# Mutating a nanobody against a Streptomyces PepSY domain protein

The target was a PepSY domain-containing protein from Streptomyces, and the sequence used may represent just one of its domains.

Target sequence: MRRIDSEQARQIVESGQVMPREELERIAAARHPARQDVLGFEYGEDETAPGRYRFAVEVEDAAGVVWWIELNAHTGEILEEDNSANR

The binder was a 125-residue nanobody (VHH), starting from this sequence: QVQLVESGGGLVQAGGSLRLSCAASGSDLIRYAVGWYRQAPGKQRELVAAIMGYRIKKYADSVKGRFTISRGNAKNTVYLQMNSLSVEDTAVYYCAAGSSKNVEDISNEELIDYWGQGTQVTVSS

Predicted starting complex, target first:
Amino acid sequence: MRRIDSEQARQIVESGQVMPREELERIAAARHPARQDVLGFEYGEDETAPGRYRFAVEVEDAAGVVWWIELNAHTGEILEEDNSANR
Amino acid sequence: QVQLVESGGGLVQAGGSLRLSCAASGSDLIRYAVGWYRQAPGKQRELVAAIMGYRIKKYADSVKGRFTISRGNAKNTVYLQMNSLSVEDTAVYYCAAGSSKNVEDISNEELIDYWGQGTQVTVSS
Repeated sequence: MRRIDSEQARQIVESGQVMPREELERIAAARHPARQDVLGFEYGEDETAPGRYRFAVEVEDAAGVVWWIELNAHTGEILEEDNSANR
Repeated sequence: QVQLVESGGGLVQAGGSLRLSCAASGSDLIRYAVGWYRQAPGKQRELVAAIMGYRIKKYADSVKGRFTISRGNAKNTVYLQMNSLSVEDTAVYYCAAGSSKNVEDISNEELIDYWGQGTQVTVSS
């Protein structure tokens, strides 16, 4: 995904076209349930589908492994996940 | 209580490279948004780069493509690799850490919880 700036992210959130940030974070945290909070997040736009937005987030599991998770920001569907960044 | 210690600064010729390190004591850095700020004489301090987790990164436009922020394998270290340095990169570089979960918030100095003491980078022509 291509990261969008904070002004674009605010507009998307205020328009109501994406899920609330807290709900997207909750979905990601539940995927690897060791903590209720996330390490960090960002919004992006699908490079192949303009106007379709994604939410990337990192979470730490019980073993201390950090997962990067990319969600459909409109529906909360998990699109990709990866733990190889620890290398 | 977290203490941040920068290292890796020094004198380098234009076109050269330096790698700055920020090490934490008292806690791991993985749970913080970590940024590198710089301040040149007579200028306002500015964010250069920020990282959350391992993959969520932000760069100032003036350093994109030349600087890379990363975490070390240990969760208490963050690096700034600086390539293609020019005299305009001369500044004191500060490591900064904040507890916000939005990488955009590291640009707001009021949201920074911890600062290092700074390391001088001097680029000669």

The site lay across the target's strands, where hydrophobic L39, F41, V66 and W68 sat among acidic E42, E58, E60 and D82. It also took in the loop from R35 to V38 and, near the N-terminus, R3, D5 and S6. Numbering runs sequentially along each chain and follows no antibody scheme.

All structures and binding changes here were computed predictions, with nothing measured in the lab. Each mutant was made from, and compared with, the best design so far, called the baseline.

## R to K at position 31

The binder's R31, in CDR1, formed salt bridges with target D37 and E60 and lay against L39 and the similarly charged R35. When lysine replaced it, predicted affinity held, and the baseline was unchanged.

K31 made no lasting contact with the target, which suggests that the arginine's salt bridges brought little net benefit.

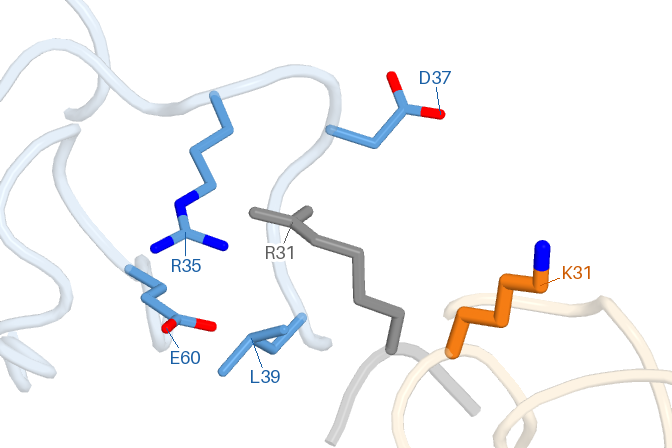
R to K at position 31, with the old side chain in gray, the new one in orange, and target R35, D37, L39 and E60 in blue. Here and below, any dashes link polar atoms that lie close in one sampled model; only those that persist from model to model count as bonds in the text.

## G to Y at position 53

In CDR2, the binder's G53 only grazed target L39 and E58. The tyrosine mutant was predicted to bind about equally well and was not kept.

Y53 rested on target L39 and G40 and made backbone hydrogen bonds with L39 and E58, while binder Y54 gained contacts with target W68 and D82. There was apparently room for a ring, but the added contacts brought no advantage.

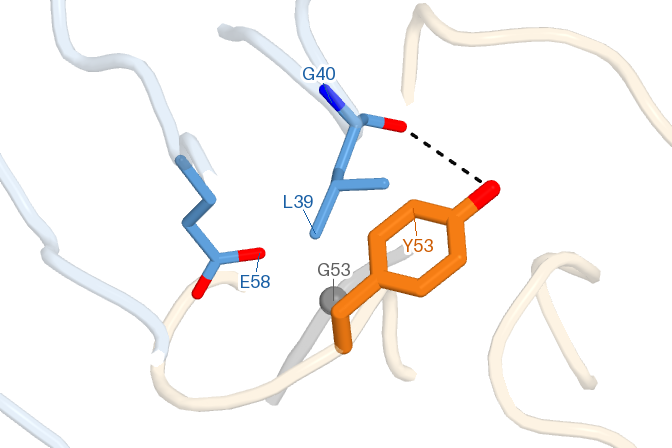
G to Y at position 53, with target L39, G40 and E58.

## R to V at position 55

The binder's R55, also in CDR2, lay against target W68 and A85, with a salt bridge to D82 and a backbone hydrogen bond to E58. Relative to the baseline, the valine mutant was expected to bind worse, so arginine stayed.

The mutant could not be placed reliably on the target, so no new contacts can be described. A short, uncharged side chain would presumably be unable to lie along the tryptophan and pair with the aspartate.

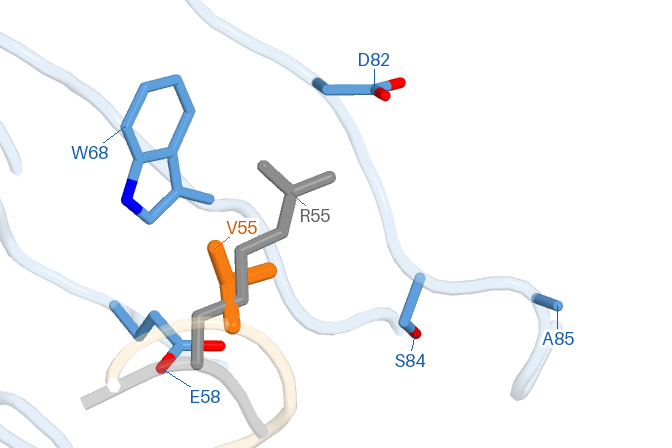
R to V at position 55, with target E58, W68, D82, S84 and A85.

## M to A at position 52

The binder's M52, in CDR2, pressed against target G40. With alanine in its place, predicted affinity rose, and this mutant became the baseline.

A52 itself made only faint contact, but backbone hydrogen bonds appeared between binder G53 and target L39 and between binder V103 and target F41. Removing the long methionine may have let the loops settle against the target's strand.

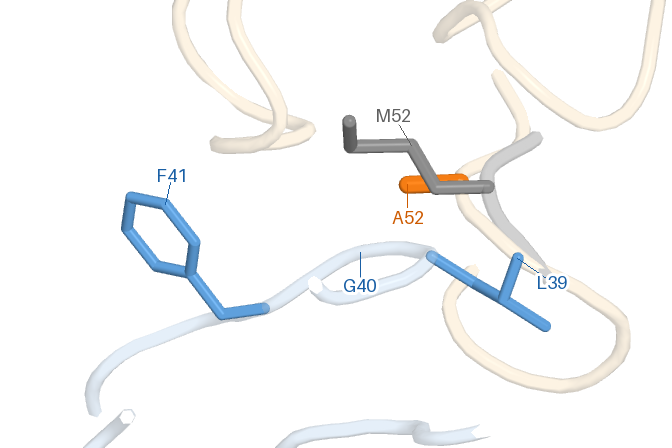
M to A at position 52, with target L39, G40 and F41.

## R to K at position 31, with A52 in place

In the new baseline, binder R31 still paired with target D37 and E60 and sat against R35. The lysine mutant was again predicted to bind about equally well, and arginine was retained.

K31 once more found no steady partner. The same result in both backgrounds strengthened the inference that these salt bridges were dispensable, perhaps because repulsion from target R35 offset them.

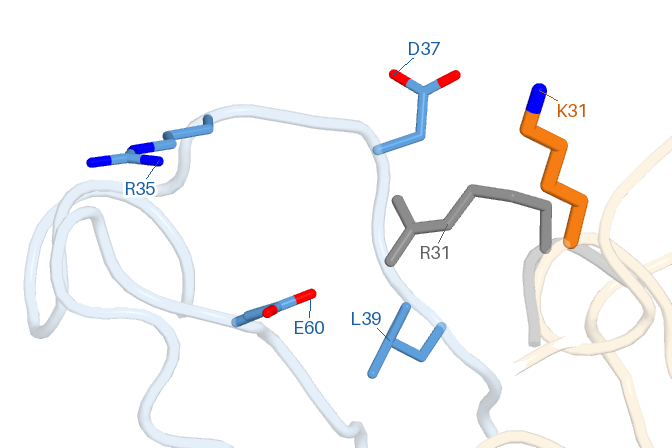
R to K at position 31, with target R35, D37, L39 and E60.

## Y to H at position 54

The binder's Y54, in CDR2, contacted target L39, V66, A85 and N86 and made a backbone hydrogen bond to E58. Compared with the baseline, histidine gave weaker predicted binding and was dropped.

H54 kept the backbone bond and added a hydrogen bond to target E58, but packed only against V66. The polar contact probably could not make up for a smaller, less hydrophobic ring.

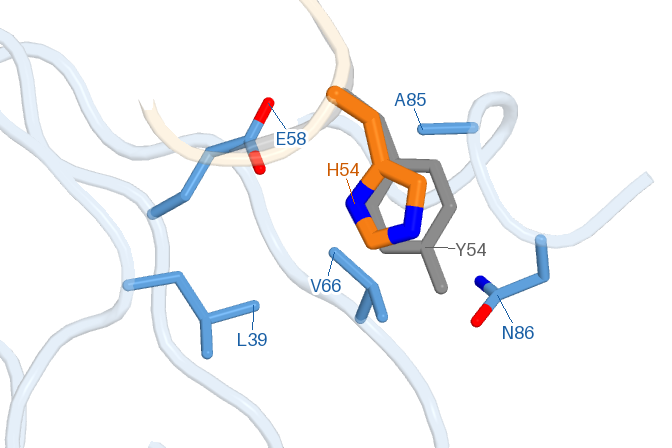
Y to H at position 54, with target L39, E58, V66, A85 and N86.

## V to N at position 103

In CDR3, the backbone of binder V103 hydrogen-bonded to that of target F41. When asparagine was put there, computed affinity fell, so valine remained.

N103 hardly reached target F41. Because the lost bond belonged to the backbone, the effect was probably indirect: valine favors an extended chain, and asparagine may have altered the loop's shape.

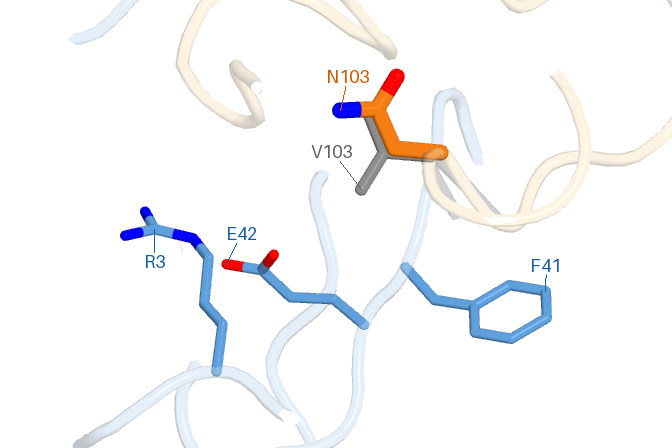
V to N at position 103, with target R3, F41 and E42.

## E to D at position 104

The binder's E104, in CDR3, touched target R3, D5 and S6 and formed a salt bridge with R3. The aspartate mutant was predicted to bind better and became the baseline, now carrying A52 and D104.

D104 kept the salt bridge and added hydrogen bonds to the backbone and side chain of target S6. Shortening the side chain by one methylene likely positioned the carboxylate to serve both partners. Contacts also shifted elsewhere, and the backbone bond between binder V103 and target F41 disappeared, so that bond was evidently not essential.

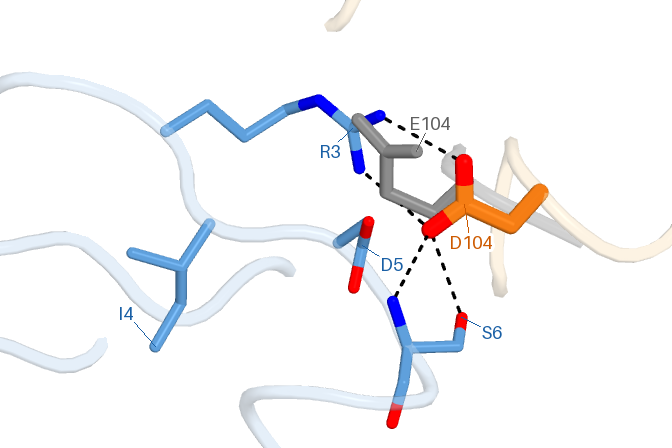
E to D at position 104, with target R3, I4, D5 and S6.

## D to Y at position 104

Tyrosine next replaced binder D104, with its salt bridge to target R3 and hydrogen bonds to S6. Relative to the baseline, modelled binding was far worse, and aspartate stayed.

Y104 lay against target D5 and S6 but made none of those polar bonds, and binder R31 lost its salt bridge to target E60. A bulky neutral ring seemed a poor substitute for a compact carboxylate.

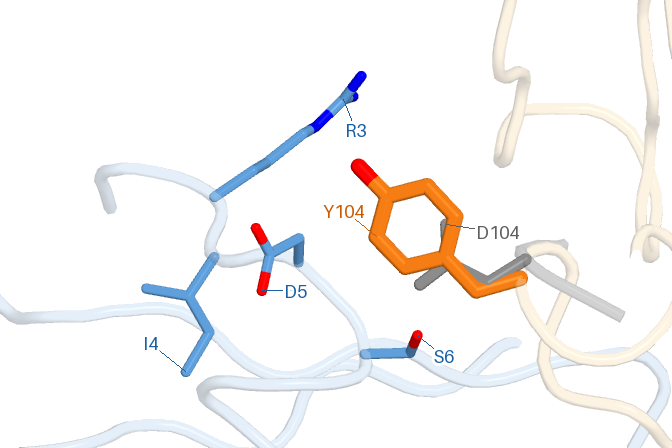
D to Y at position 104, with target R3, I4, D5 and S6.

## N to D at position 102

The binder's N102, in CDR3, hydrogen-bonded to target S6 and rested on F41. With aspartate there, predicted affinity rose, and D102 joined A52 and D104 in the baseline.

D102 made the same contacts, so they do not explain the gain. A charged acceptor may form a stronger hydrogen bond with the serine, but that is conjecture.

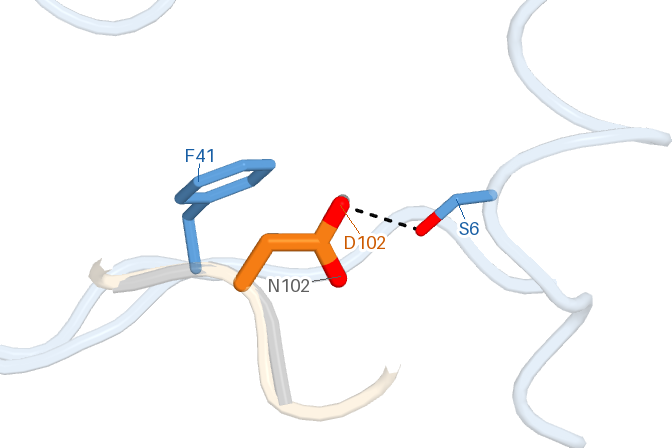
N to D at position 102, with target S6 and F41.

## R to L at position 55

Binder R55 now lay against target E58 and W68, retaining its backbone bond to E58 and salt bridge to D82. The leucine mutant was predicted to bind worse and was set aside.

L55 preserved the backbone bond and packing and also touched target A85, but it could not pair with D82. This points to the charge as an important part of arginine's contribution.

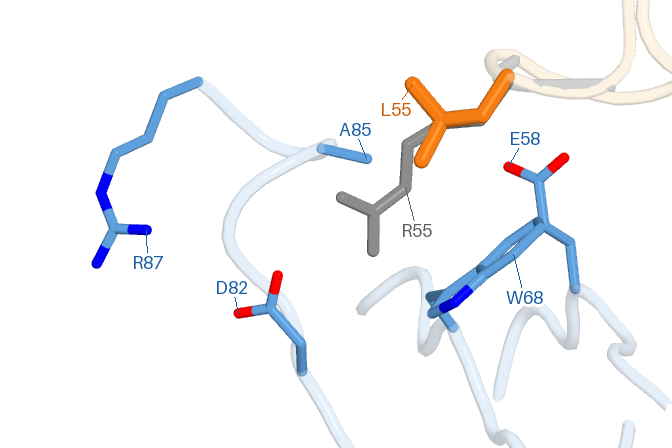
R to L at position 55, with target E58, W68, D82, A85 and R87.

## G to P at position 53

Binder G53 shared a backbone hydrogen bond with target L39. Against the baseline, the proline mutant was expected to bind far worse, and glycine was kept.

No dependable model of the complex emerged. Since tyrosine had been tolerated here earlier, bulk alone is an unlikely cause. Proline restricts the backbone and lacks an amide hydrogen, either of which could disturb the fit of CDR2 against the strand.

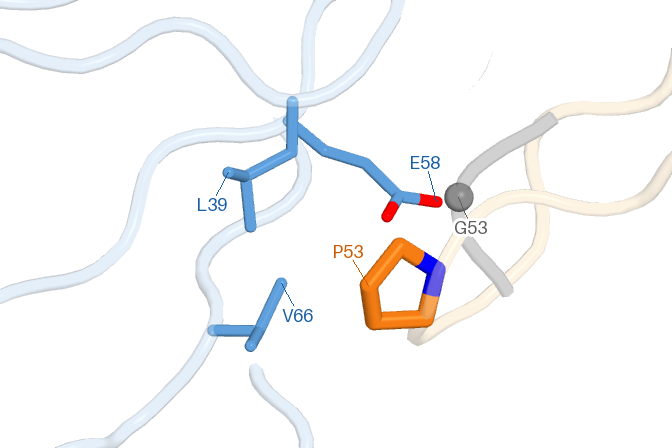
G to P at position 53, with target L39, E58 and V66.

## K to L at position 58

The binder's K58, in CDR2, sat near another positive charge, target R3. When leucine replaced it, predicted affinity held, and the baseline stood.

L58 only brushed target R3. Removing the like charge brought no gain, so any repulsion was probably weak.

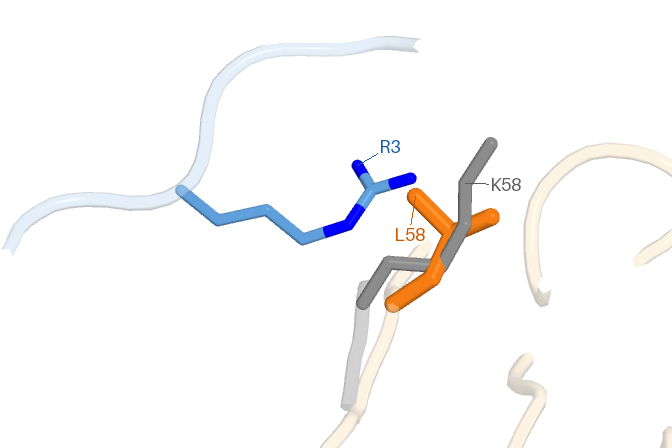
K to L at position 58, with target R3.

## Y to F at position 54

In this baseline, binder Y54 rested on target L39 and V66 and kept its backbone bond to E58. The phenylalanine mutant was predicted to bind about equally well and was not carried forward.

F54 retained the backbone bond and contacted target V66, A85 and N86. Taken with the histidine result, this suggests that a large hydrophobic ring mattered more than the hydroxyl.

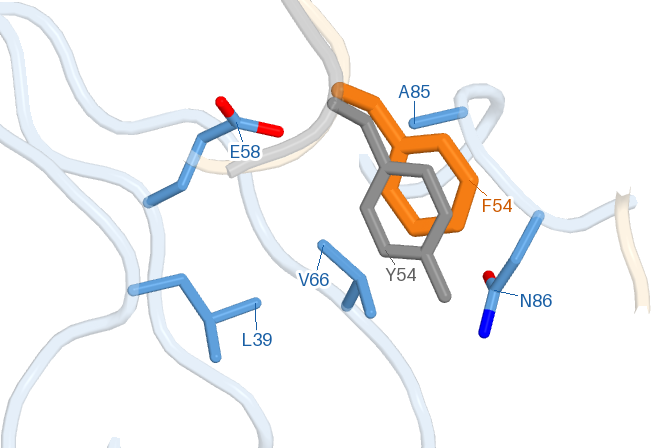
Y to F at position 54, with target L39, E58, V66, A85 and N86.

## R to W at position 55

Tryptophan replaced binder R55, which contacted target E58 and W68 and paired with D82. Relative to the baseline, computed binding was far weaker, so arginine remained.

The mutant had no trustworthy placement on the target. It lacked the positive charge, as the valine and leucine mutants had, and its broad, rigid ring may also have fitted badly beside target W68.

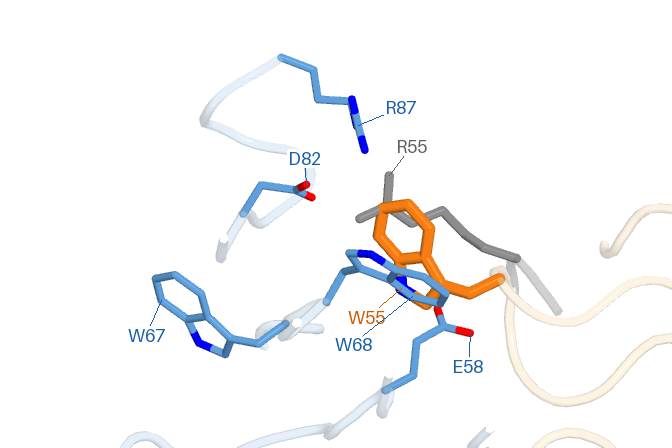
R to W at position 55, laid onto the earlier design's pose, with target E58, W67, W68, D82 and R87.

## D to Y at position 104, with D102 in place

Binder D104 still held its salt bridge to target R3 and hydrogen bonds to S6. When tyrosine was introduced in this background, predicted affinity again fell sharply, and the mutation was discarded.

Y104 touched target R3, D5 and S6 without those bonds. The binder's nearby D102 apparently could not stand in for the missing carboxylate.

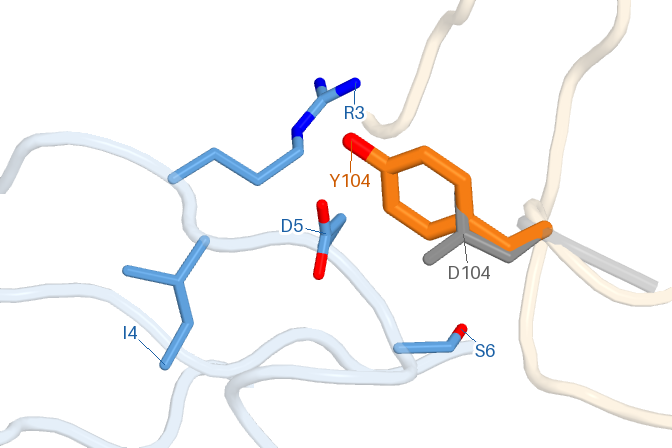
D to Y at position 104, with target R3, I4, D5 and S6.

## A to I at position 52

Binder A52 made only glancing contact with target L39, G40 and E58. The isoleucine mutant was predicted to bind about equally well, and alanine stayed.

I52 touched the same residues just as lightly. The backbone bond between binder G53 and target L39 was lost, while binder Y54 and R55 gained contacts near the target's C-terminus, possibly in compensation. Methionine's disadvantage may therefore have come from its length or shape more than its bulk.

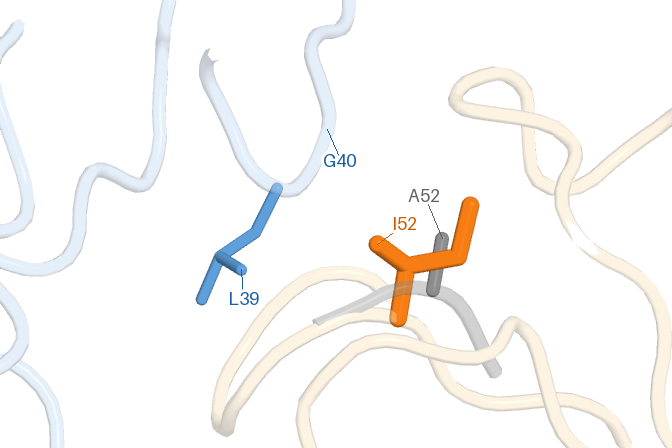
A to I at position 52, with target L39 and G40.

## The final design

The best design carried M to A at position 52, N to D at position 102 and E to D at position 104. It was predicted to bind far better than the start, and its interface was modelled with confidence.

Final sequence: QVQLVESGGGLVQAGGSLRLSCAASGSDLIRYAVGWYRQAPGKQRELVAAIAGYRIKKYADSVKGRFTISRGNAKNTVYLQMNSLSVEDTAVYYCAAGSSKDVDDISNEELIDYWGQGTQVTVSS

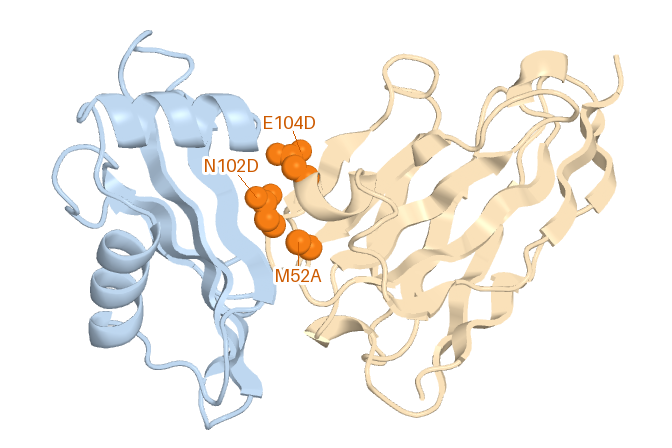
The whole final complex, with the target in pale blue, the binder in pale orange, and side chains that differ from the start as orange spheres.

## What this target wants from a binder

The predictions favored an interface carried by CDR2 and CDR3. In CDR2, they favored arginine at position 55, lying on target W68 and pairing with D82, and tyrosine or phenylalanine at position 54, against target V66. Position 52 accepted alanine or isoleucine, and position 53 glycine or, in the starting background, tyrosine.

In CDR3, they favored aspartate at both 102 and 104, each hydrogen-bonding to target S6 and the latter also pairing with target R3, with valine between them. Binder I56 and K101 also contacted the strand around target F41 but were never varied. The mutations tried at binder positions 31 and 58 made little difference.

The predictions argued against methionine at binder position 52, proline at 53, histidine at 54 and asparagine at 103. They consistently disfavored trading the charged residues at 55 and 104 for the aliphatic or aromatic side chains tried there.